Designing a minibinder against an RNase III domain-containing protein from Rachicladosporium

A tryptophan on the first helix of the target was the most distinctive residue of this site, its broad indole ring set among tyrosine, isoleucine and phenylalanine side chains. Beyond them lay a basic stretch of arginines and lysines. The target was an RNase III domain-containing protein from Rachicladosporium, and the binder was a helical protein of 71 residues. Every structure and outcome described here came from computational prediction, not from experiment.

Target sequence: MNHYSEIWQAFMMKRAAQDHVERDFGYRFKSKALLAQALDASGMGQADGNKRLALLGDKMAAAVVTAEWYMSGAPRASADRLIQAQSDADLAATTRSIDLVDIITFNPGLSKRQALASAKTLANALEAILGAIYIDSGNDLNAVKAALESLSIPTSPSDAGE

Starting binder: NVEELVKKVKKLLERVRKKLGGKGPDLVEQQKDYFEEIAEAARSDSPSRESAISDLKDLEEFFKELLKAMQ

Here is the predicted structure of the unmutated complex.
Amino acid sequence: MNHYSEIWQAFMMKRAAQDHVERDFGYRFKSKALLAQALDASGMGQADGNKRLALLGDKMAAAVVTAEWYMSGAPRASADRLIQAQSDADLAATTRSIDLVDIITFNPGLSKRQALASAKTLANALEAILGAIYIDSGNDLNAVKAALESLSIPTSPSDAGE
Amino acid sequence: NVEELVKKVKKLLERVRKKLGGKGPDLVEQQKDYFEEIAEAARSDSPSRESAISDLKDLEEFFKELLKAMQ
């Protein structure tokens, strides 16, 4: 039973992480490995961890709101506000509010309090999941837009007070 | 192809159930309910079809790993 219990628990943990992301981002991954990479903030494993996915997600989230702004005809100030709503501070607050920290793989030397204090690490994890959604969906910006909407992150000028 | 995967996973589930011999019956029933849910999704034409197929493959590997550990 000890060996069976470990296998069983690892599977249930993997399933729970997928269920958390589906609930909060409105997206169910086809590639479990890609999701695991997005959740890897450890710095102990793969050289890049989630950092390349975070860069991609940052740019794809900005592209979503920039495209919406352009098509709306709203003033430049609306675009600035939409991008500002994607600051590290705002994204970290969202990460905390949805308890995403419960499924992020942190450096094993960090306490939970230390992990929660790093706005950059928390923002990167959220952005990495958005980048992974973009890749897993087949480069679908509409999947990224839907994820931003599920997170209540503004995507249109009217959401930004225009 | 989906039906072949569903049949394979069902066979593996039954082998796990027999090997456990009634030990942890709630755990086996929970996995049976999960399997039926994702099998239904994998047969559908819904947007969840592809992720459900991936979930069936994960469940296949999980059961294979359990059976290997029970040898």
């Amino acid at each position: 039973m000890n060996h069976y219990s470990e296998i069983w628990q690892a599977f249930m943990m993997k399933r729970a992480a997928q269920d958390h992301v589906e609930r909060d981002f409105g997206y169910r991954f086809k590639s479990k490995a890609l999701l695991a990479q997005a959740l890897d903030a450890s710095g102990m494993g793969q050289a890049d961890g989630n950092k390349r996915l975070a860069l991609l997600g940052d740019k794809m989230a900005a592209a979503v709101v920039t495209a919406e702004w352009y098509m709306s005809g709203a003033p430049r100030a609306s675009a600035d506000r939409l991008i500002q709503a994607q600051s590290d501070a705002d994204l970290a607050a969202t990460t905390r509010s949805i308890d995403l920290v419960d499924i992020i793989t942190f450096n094993p030397g960090l306490s939970k309090r230390q992990a929660l204090a790093s706005a950059k690490t928390l923002a990167n994890a959220l952005e990495a999941i958005l980048g992974a959604i973009y890749i897993d969906s087949g480069n679908d910006l509409n999947a990224v837009k839907a994820a931003l909407e599920s997170l209540s992150i503004p995507t249109s000028p009217s959401d930004a007070g225009e | 192809n989906v039906e072949e995967l569903v049949k394979k996973v069902k066979k593996l589930l039954e082998r796990v159930r027999k090997k456990l011999g009634g030990k942890g019956p709630d755990l086996v029933e929970q996995q049976k309910d999960y399997f039926e849910e994702i099998a239904e999704a994998a047969r559908s034409d819904s947007p969840s079809r592809e992720s459900a197929i991936s979930d069936l493959k994960d469940l296949e590997e999980f059961f294979k790993e359990l059976l290997k550990a029970m040898q």

At the start, the binder's third helix laid L59, F62, E65, L66, A69 and M70 along target H3, Y4, I7, W8 and F11. Earlier in that helix, E50, S51, S54, D55 and D58 met target R28, K30 and K32. From the second helix, L27 and Q31 rested against target W8, and Y34 against target R15. Each candidate was made from the incumbent, the best design up to that point, and compared with it. All mutations were in the binder.

The first candidate carried E50R and M70N, and predicted affinity was about the same. Both positions let go of the target: E50 had formed a salt bridge with target K30, and M70 had leaned on target Y4. The binder shifted, bringing its L27 against target Y4 and S5 and letting its Q30 hydrogen-bond to target W8, which may have offset the losses. The starting design remained the incumbent.

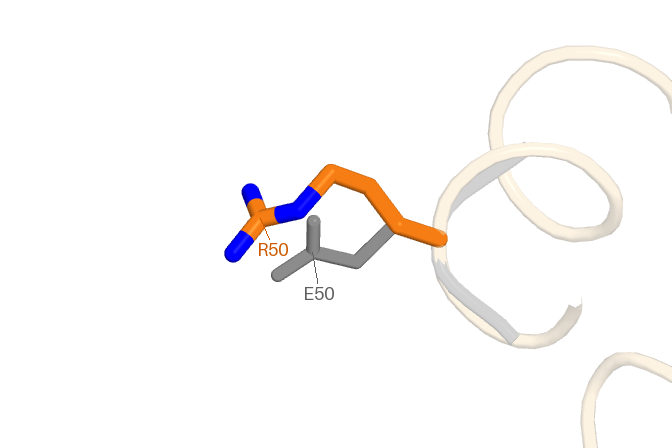
E50R, with the old binder laid onto the new pose and no target residue near enough to draw; close-ups show old side chains in gray, new ones in orange and target residues in blue. Here and below, any dashes link polar atoms that lie close in one sampled model; only those that persist from model to model count as bonds in the text.

With L27D and D55N, predicted affinity was lower. L27 had covered part of target W8, and D55 had formed salt bridges with target R28 and K32. The model could not place this candidate reliably. Putting a charge beside the indole and removing one from the basic stretch were both plausible costs, and neither mutation was kept.

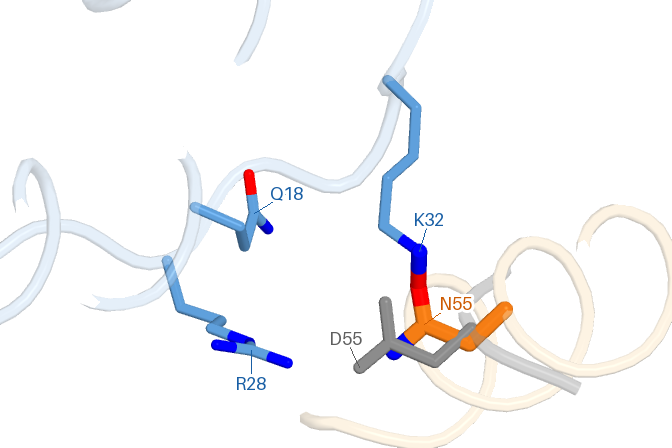
D55N shown with target Q18, R28 and K32.

D58S with E65L had a negative predicted effect. Serine gave up the salt bridge from D58 to target K32 and only grazed K32 and F11, while binder S54 also lost its hydrogen bond to K32. Leucine at 65 lay against target I7, as the glutamate had. The visible losses were around the lysine, but the pair did not show which mutation was responsible, and it was set aside.

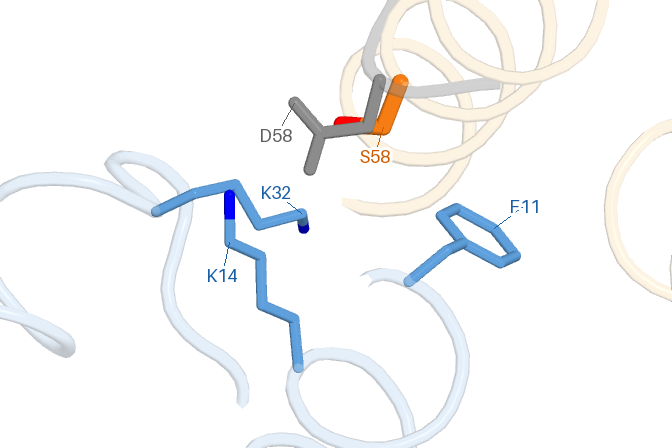
D58S shown with target F11, K14 and K32.

A candidate combining L27R, S51G and D58E was less likely to bind, by the model. The original residues had contacted target W8, R28 and K32, respectively, and there was no dependable structure to show what their replacements did. Glutamate preserved the charge at 58, while glycine may have loosened the third helix. The incumbent stood.

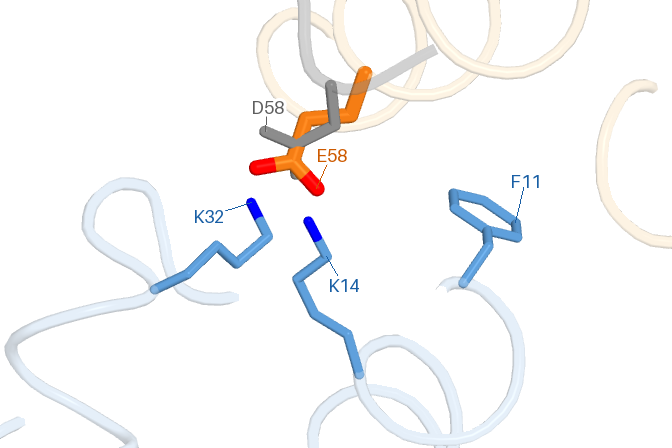
D58E shown with target F11, K14 and K32.

Y34M and E50V were predicted to be very harmful together. They removed the ring lying against target R15 and the acid paired with target K30, and the binder's placement became uncertain. An earlier candidate had lost that salt bridge without a net penalty, so the charge alone seemed an insufficient explanation. Valine's poor fit to helices may have contributed. Both mutations were dropped.

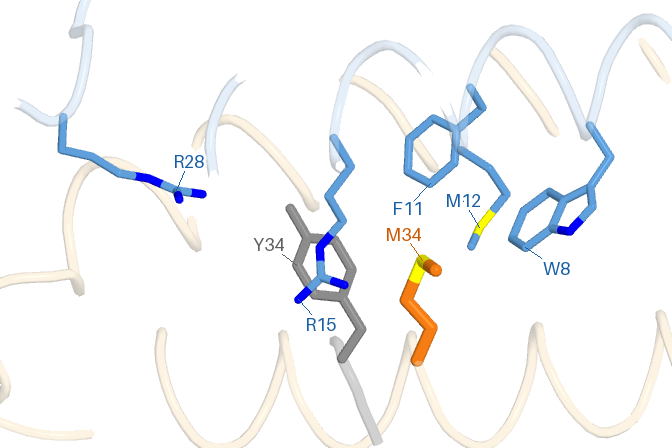
Y34M shown with target W8, F11, M12, R15 and R28.

For Q31L with L66I, predicted affinity was essentially unchanged. Leucine at 31 still rested against target W8. Isoleucine at 66 reached only Y4, where leucine had spanned target Y4, I7 and W8, and binder E65 and A69 lost their contacts as the binder moved. In possible compensation, binder L27 gained target Y4 and S5, and binder Q30 hydrogen-bonded to W8. The incumbent was retained.

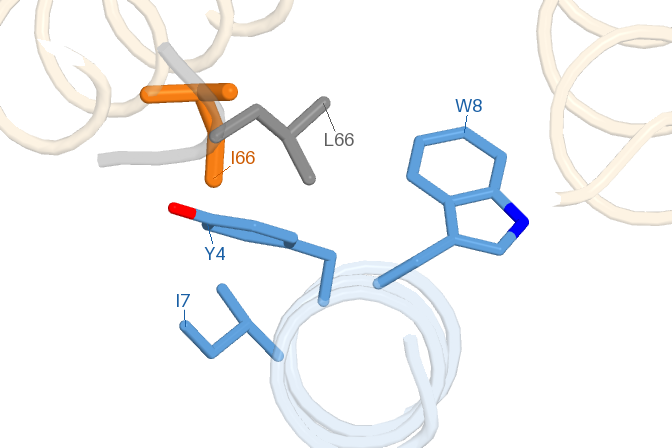
L66I shown with target Y4, I7 and W8.

S51P and D58G made predicted affinity much lower. S51 had sat against target R28, and D58 had paired with target K32. No reliable complex emerged. Proline lacks a backbone amide hydrogen and glycine is unusually flexible, so the pair may have undermined the helix that carried most of the interface. Neither went forward.

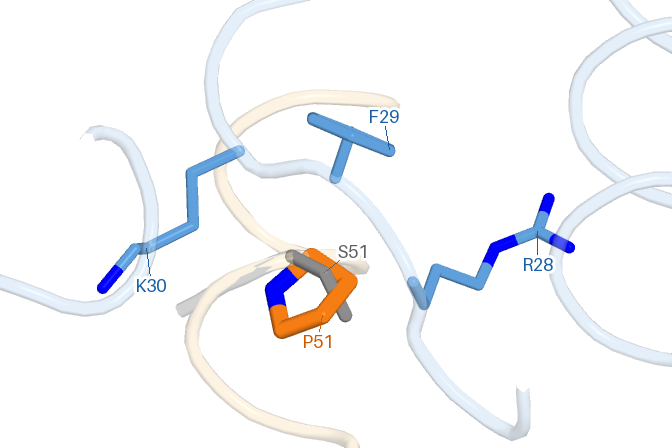
S51P with target R28, F29 and K30, the candidate laid onto the earlier design's pose.

The predicted effect of G24D was positive. The glycine, in the loop before the second helix, had made no lasting contact, whereas aspartate hydrogen-bonded to target N2. The binder settled differently: its L27 gained target Y4 and S5, and its Q30 bonded to target W8. Meanwhile its D55, E65 and L66 lost target K32, I7 and W8, respectively. Similar shifts had brought no gain before, suggesting that the aspartate's bond or its effect on the loop mattered. This candidate became the incumbent.

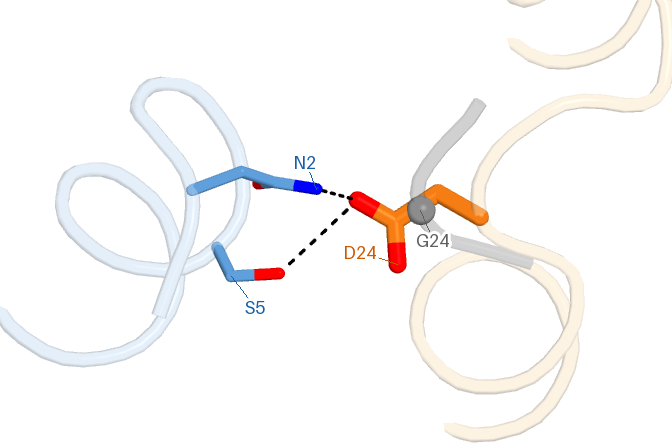
G24D with target N2 and S5, the old binder laid onto the new pose.

Q31N caused a large decrease in predicted affinity. Glutamine had lain against target W8, and with a side chain just one methylene shorter the model found no convincing arrangement. Leucine had been tolerated here alongside L66I, so the indole probably needed some nonpolar surface from this position, of which asparagine offered little. Q31 stayed.

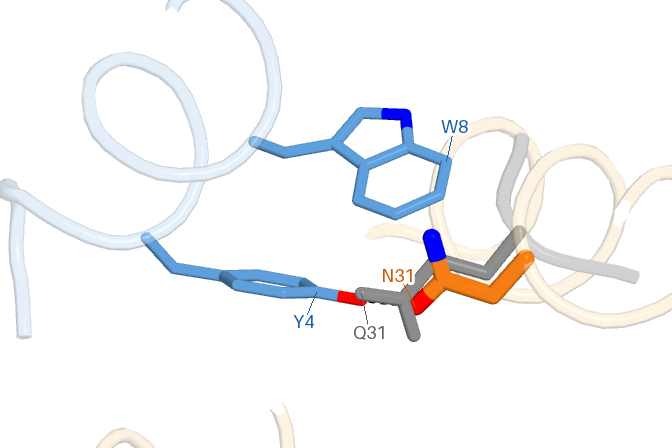
Q31N shown with target Y4 and W8.

D55F, L59I and F62Y together were predicted to be harmful. In the incumbent, D55 formed a salt bridge with target R15; phenylalanine instead lay against target F11, M12 and R15. Isoleucine at 59 kept target W8 and F11, but tyrosine at 62 held only F11, where phenylalanine had also covered I7 and W8. The binder slid, bringing its first helix onto target Y4 and W8 while its D24 lost target N2 and its L27 lost Y4 and W8. The new nonpolar contacts apparently did not repay those losses, and the candidate was discarded.

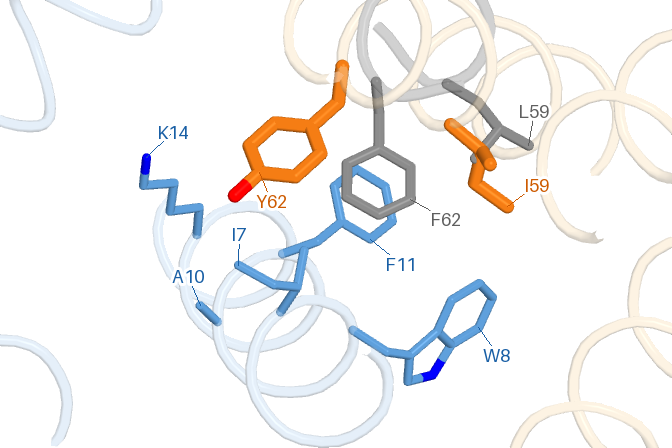
F62Y and L59I shown with target I7, W8, A10, F11 and K14.

With D55N and L59E, binding was much less likely, by the model. Asparagine lost the salt bridge to target R15 and found no other regular partner. Glutamate at 59 took over R15, but in a different binding arrangement and without the leucine's contacts with target W8 and F11. A charge was probably a poor substitute beside those rings. The incumbent was unchanged.

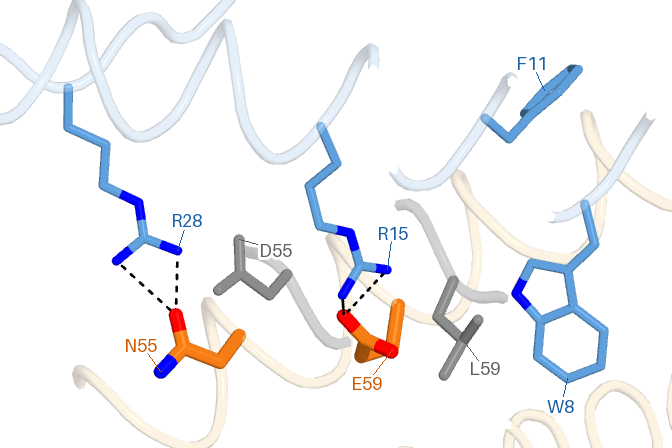
L59E and D55N shown with target W8, F11, R15 and R28.

S51A was predicted to be harmless, though no better. Serine had only brushed target E22 and R28, and alanine brushed R28, so the hydroxyl seemed to contribute little. The incumbent kept its serine.

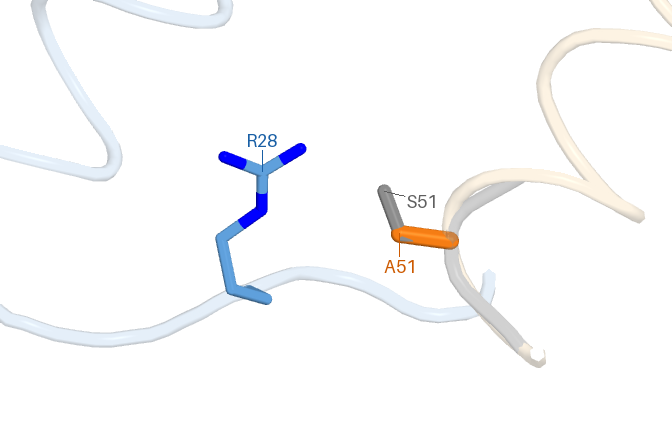
S51A with target R28, the old binder laid onto the new pose.

L27R and Y34K increased predicted affinity. Leucine had touched target Y4, S5 and W8, while arginine concentrated on W8, a ring that suits both its aliphatic stem and its positive charge. Position 34 moved from target W8 and M12 to R15. As the binder adjusted, its L20 reached W8, its Q31 hydrogen-bonded to R15 and its E50 met target K30, although its D24 and Q30 lost hydrogen bonds. L27R had earlier appeared in a weaker candidate with different companions, so the credit belonged to the pair in this background. Both were carried into the new incumbent.

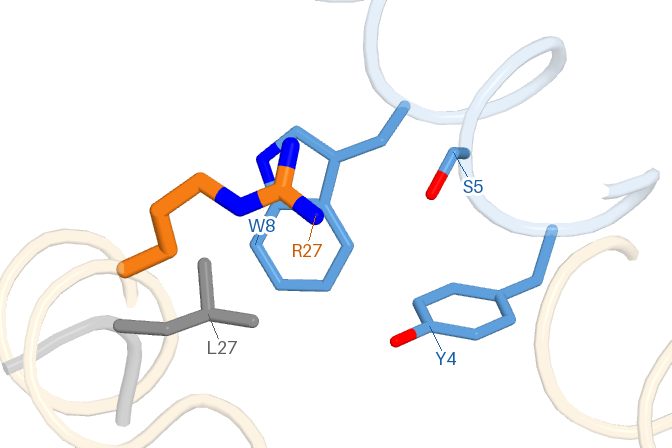
L27R with target Y4, S5 and W8, the old binder laid onto the new pose.

For S51D, D55R and F62Y, the predicted effect was strongly negative. S51 had adjoined target R28, D55 was again paired with target R28 and K32, and F62 had covered target I7, W8 and F11. The modelled complex was too uncertain to read. Arginine facing basic residues and a hydroxyl entering a nonpolar patch were both likely liabilities. None of these mutations was adopted.

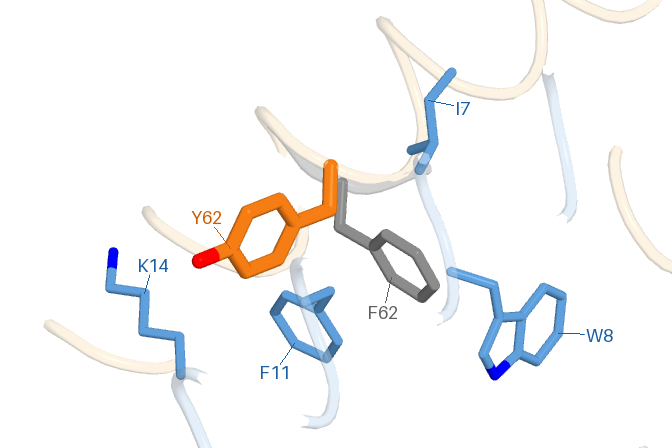
F62Y with target I7, W8, F11 and K14, the candidate laid onto the earlier design's pose.

Combining A41I, S51A and D58S gave higher predicted affinity. Position 41 stayed clear of the target, and alanine at 51 sat against target R28 as serine had. D58S gave up salt bridges with target K14 and K32, and binder S54 lost its bond to K32. The contacts did not explain the gain. S51A alone had been neutral on an earlier incumbent and D58S had been part of a loss, so an effect of I41 on the binder's own fold was possible but untested. This candidate became the incumbent.

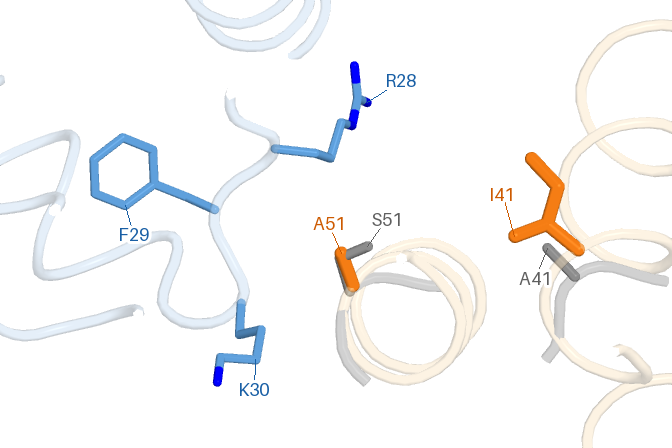
S51A and A41I shown with target R28, F29 and K30.

Predicted affinity fell sharply with R27L, Q30G and A51L. R27 had hydrogen-bonded to target S5 and lain against W8, binder Q30 had grazed target M12, and A51 had adjoined target R28. The model gave no trustworthy placement. Since leucine at 27 had served in earlier incumbents, a helix weakened by glycine or crowding at 51 seemed the likelier causes. The incumbent held.

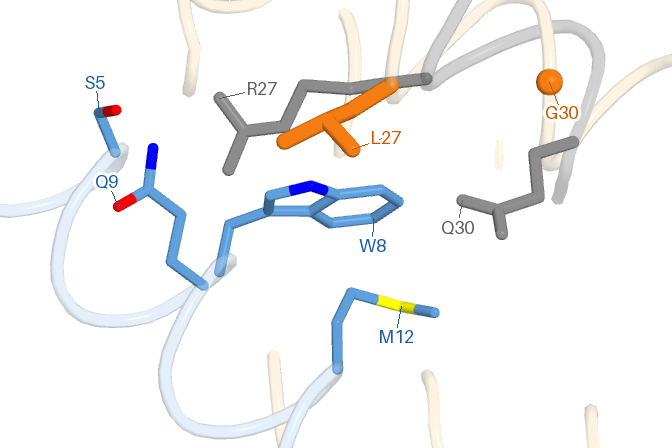
R27L and Q30G shown with target S5, W8, Q9 and M12.

S58N with F62W was predicted to be very harmful. S58 had been in marginal contact with target F11 and K32, whereas F62 had sat centrally against target I7, W8 and F11. The binder could no longer be positioned with confidence. Tryptophan may have been too large for that space, though the asparagine could not be excluded as a cause. Neither was kept.

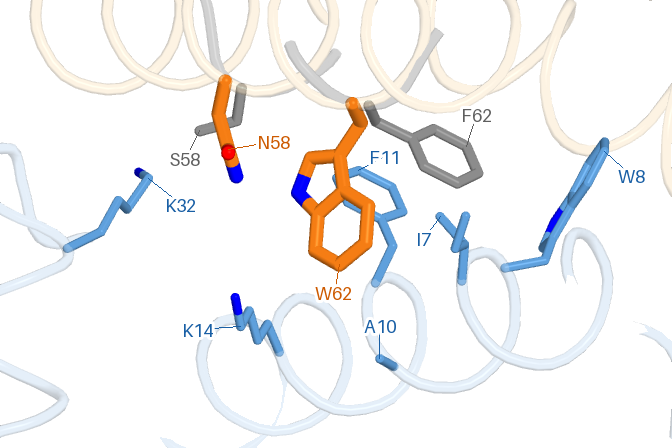
F62W and S58N with target I7, W8, A10, F11, K14 and K32, the candidate laid onto the earlier design's pose.

The best design overall carried G24D, L27R, Y34K, A41I, S51A and D58S. Its predicted affinity was far higher than that of the starting binder, and its interface was modelled with confidence.

Final binder: NVEELVKKVKKLLERVRKKLGGKDPDRVEQQKDKFEEIAEIARSDSPSREAAISDLKSLEEFFKELLKAMQ

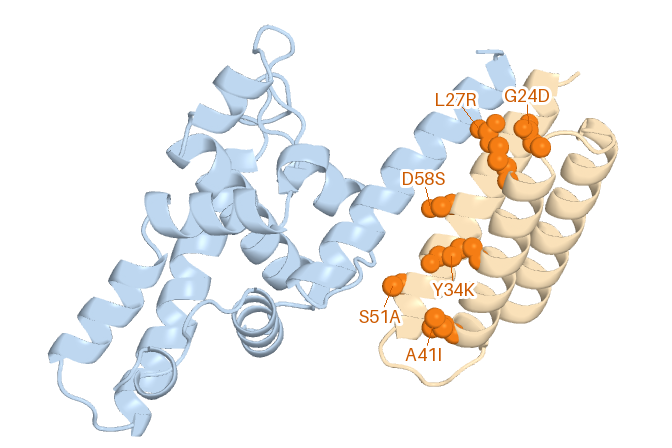
The whole final complex, with the target in pale blue, the binder in pale orange and the side chains that differ from the start as orange spheres.

The predictions favored a binder that surrounded target W8 and covered the neighboring Y4, I7 and F11. In the final design, binder L20, L59, F62, L66 and M70 supplied the nonpolar surface, while R27 and Q31 lay against the indole and hydrogen-bonded to target S5 and R15, respectively. Binder K34 rested against R15. An aspartate at loop position 24 was the only gain traced to a single mutation, and its partner in the final complex was target Y4. Facing the basic stretch, the predictions favored an acid at 55 for target R28 and K32 and a small residue at 51. Binder E50 and S54 engaged target K30, though the acids at 50 and 58 could each be lost in some backgrounds.

The clearest thing to avoid, by the model, was asparagine at 31. Candidates also fared worse whenever they replaced D55, enlarged F62, put an acid at 27 or 59, or introduced glycine or proline into the interface helices. Those changes always came with other mutations, so their individual costs remained inferences.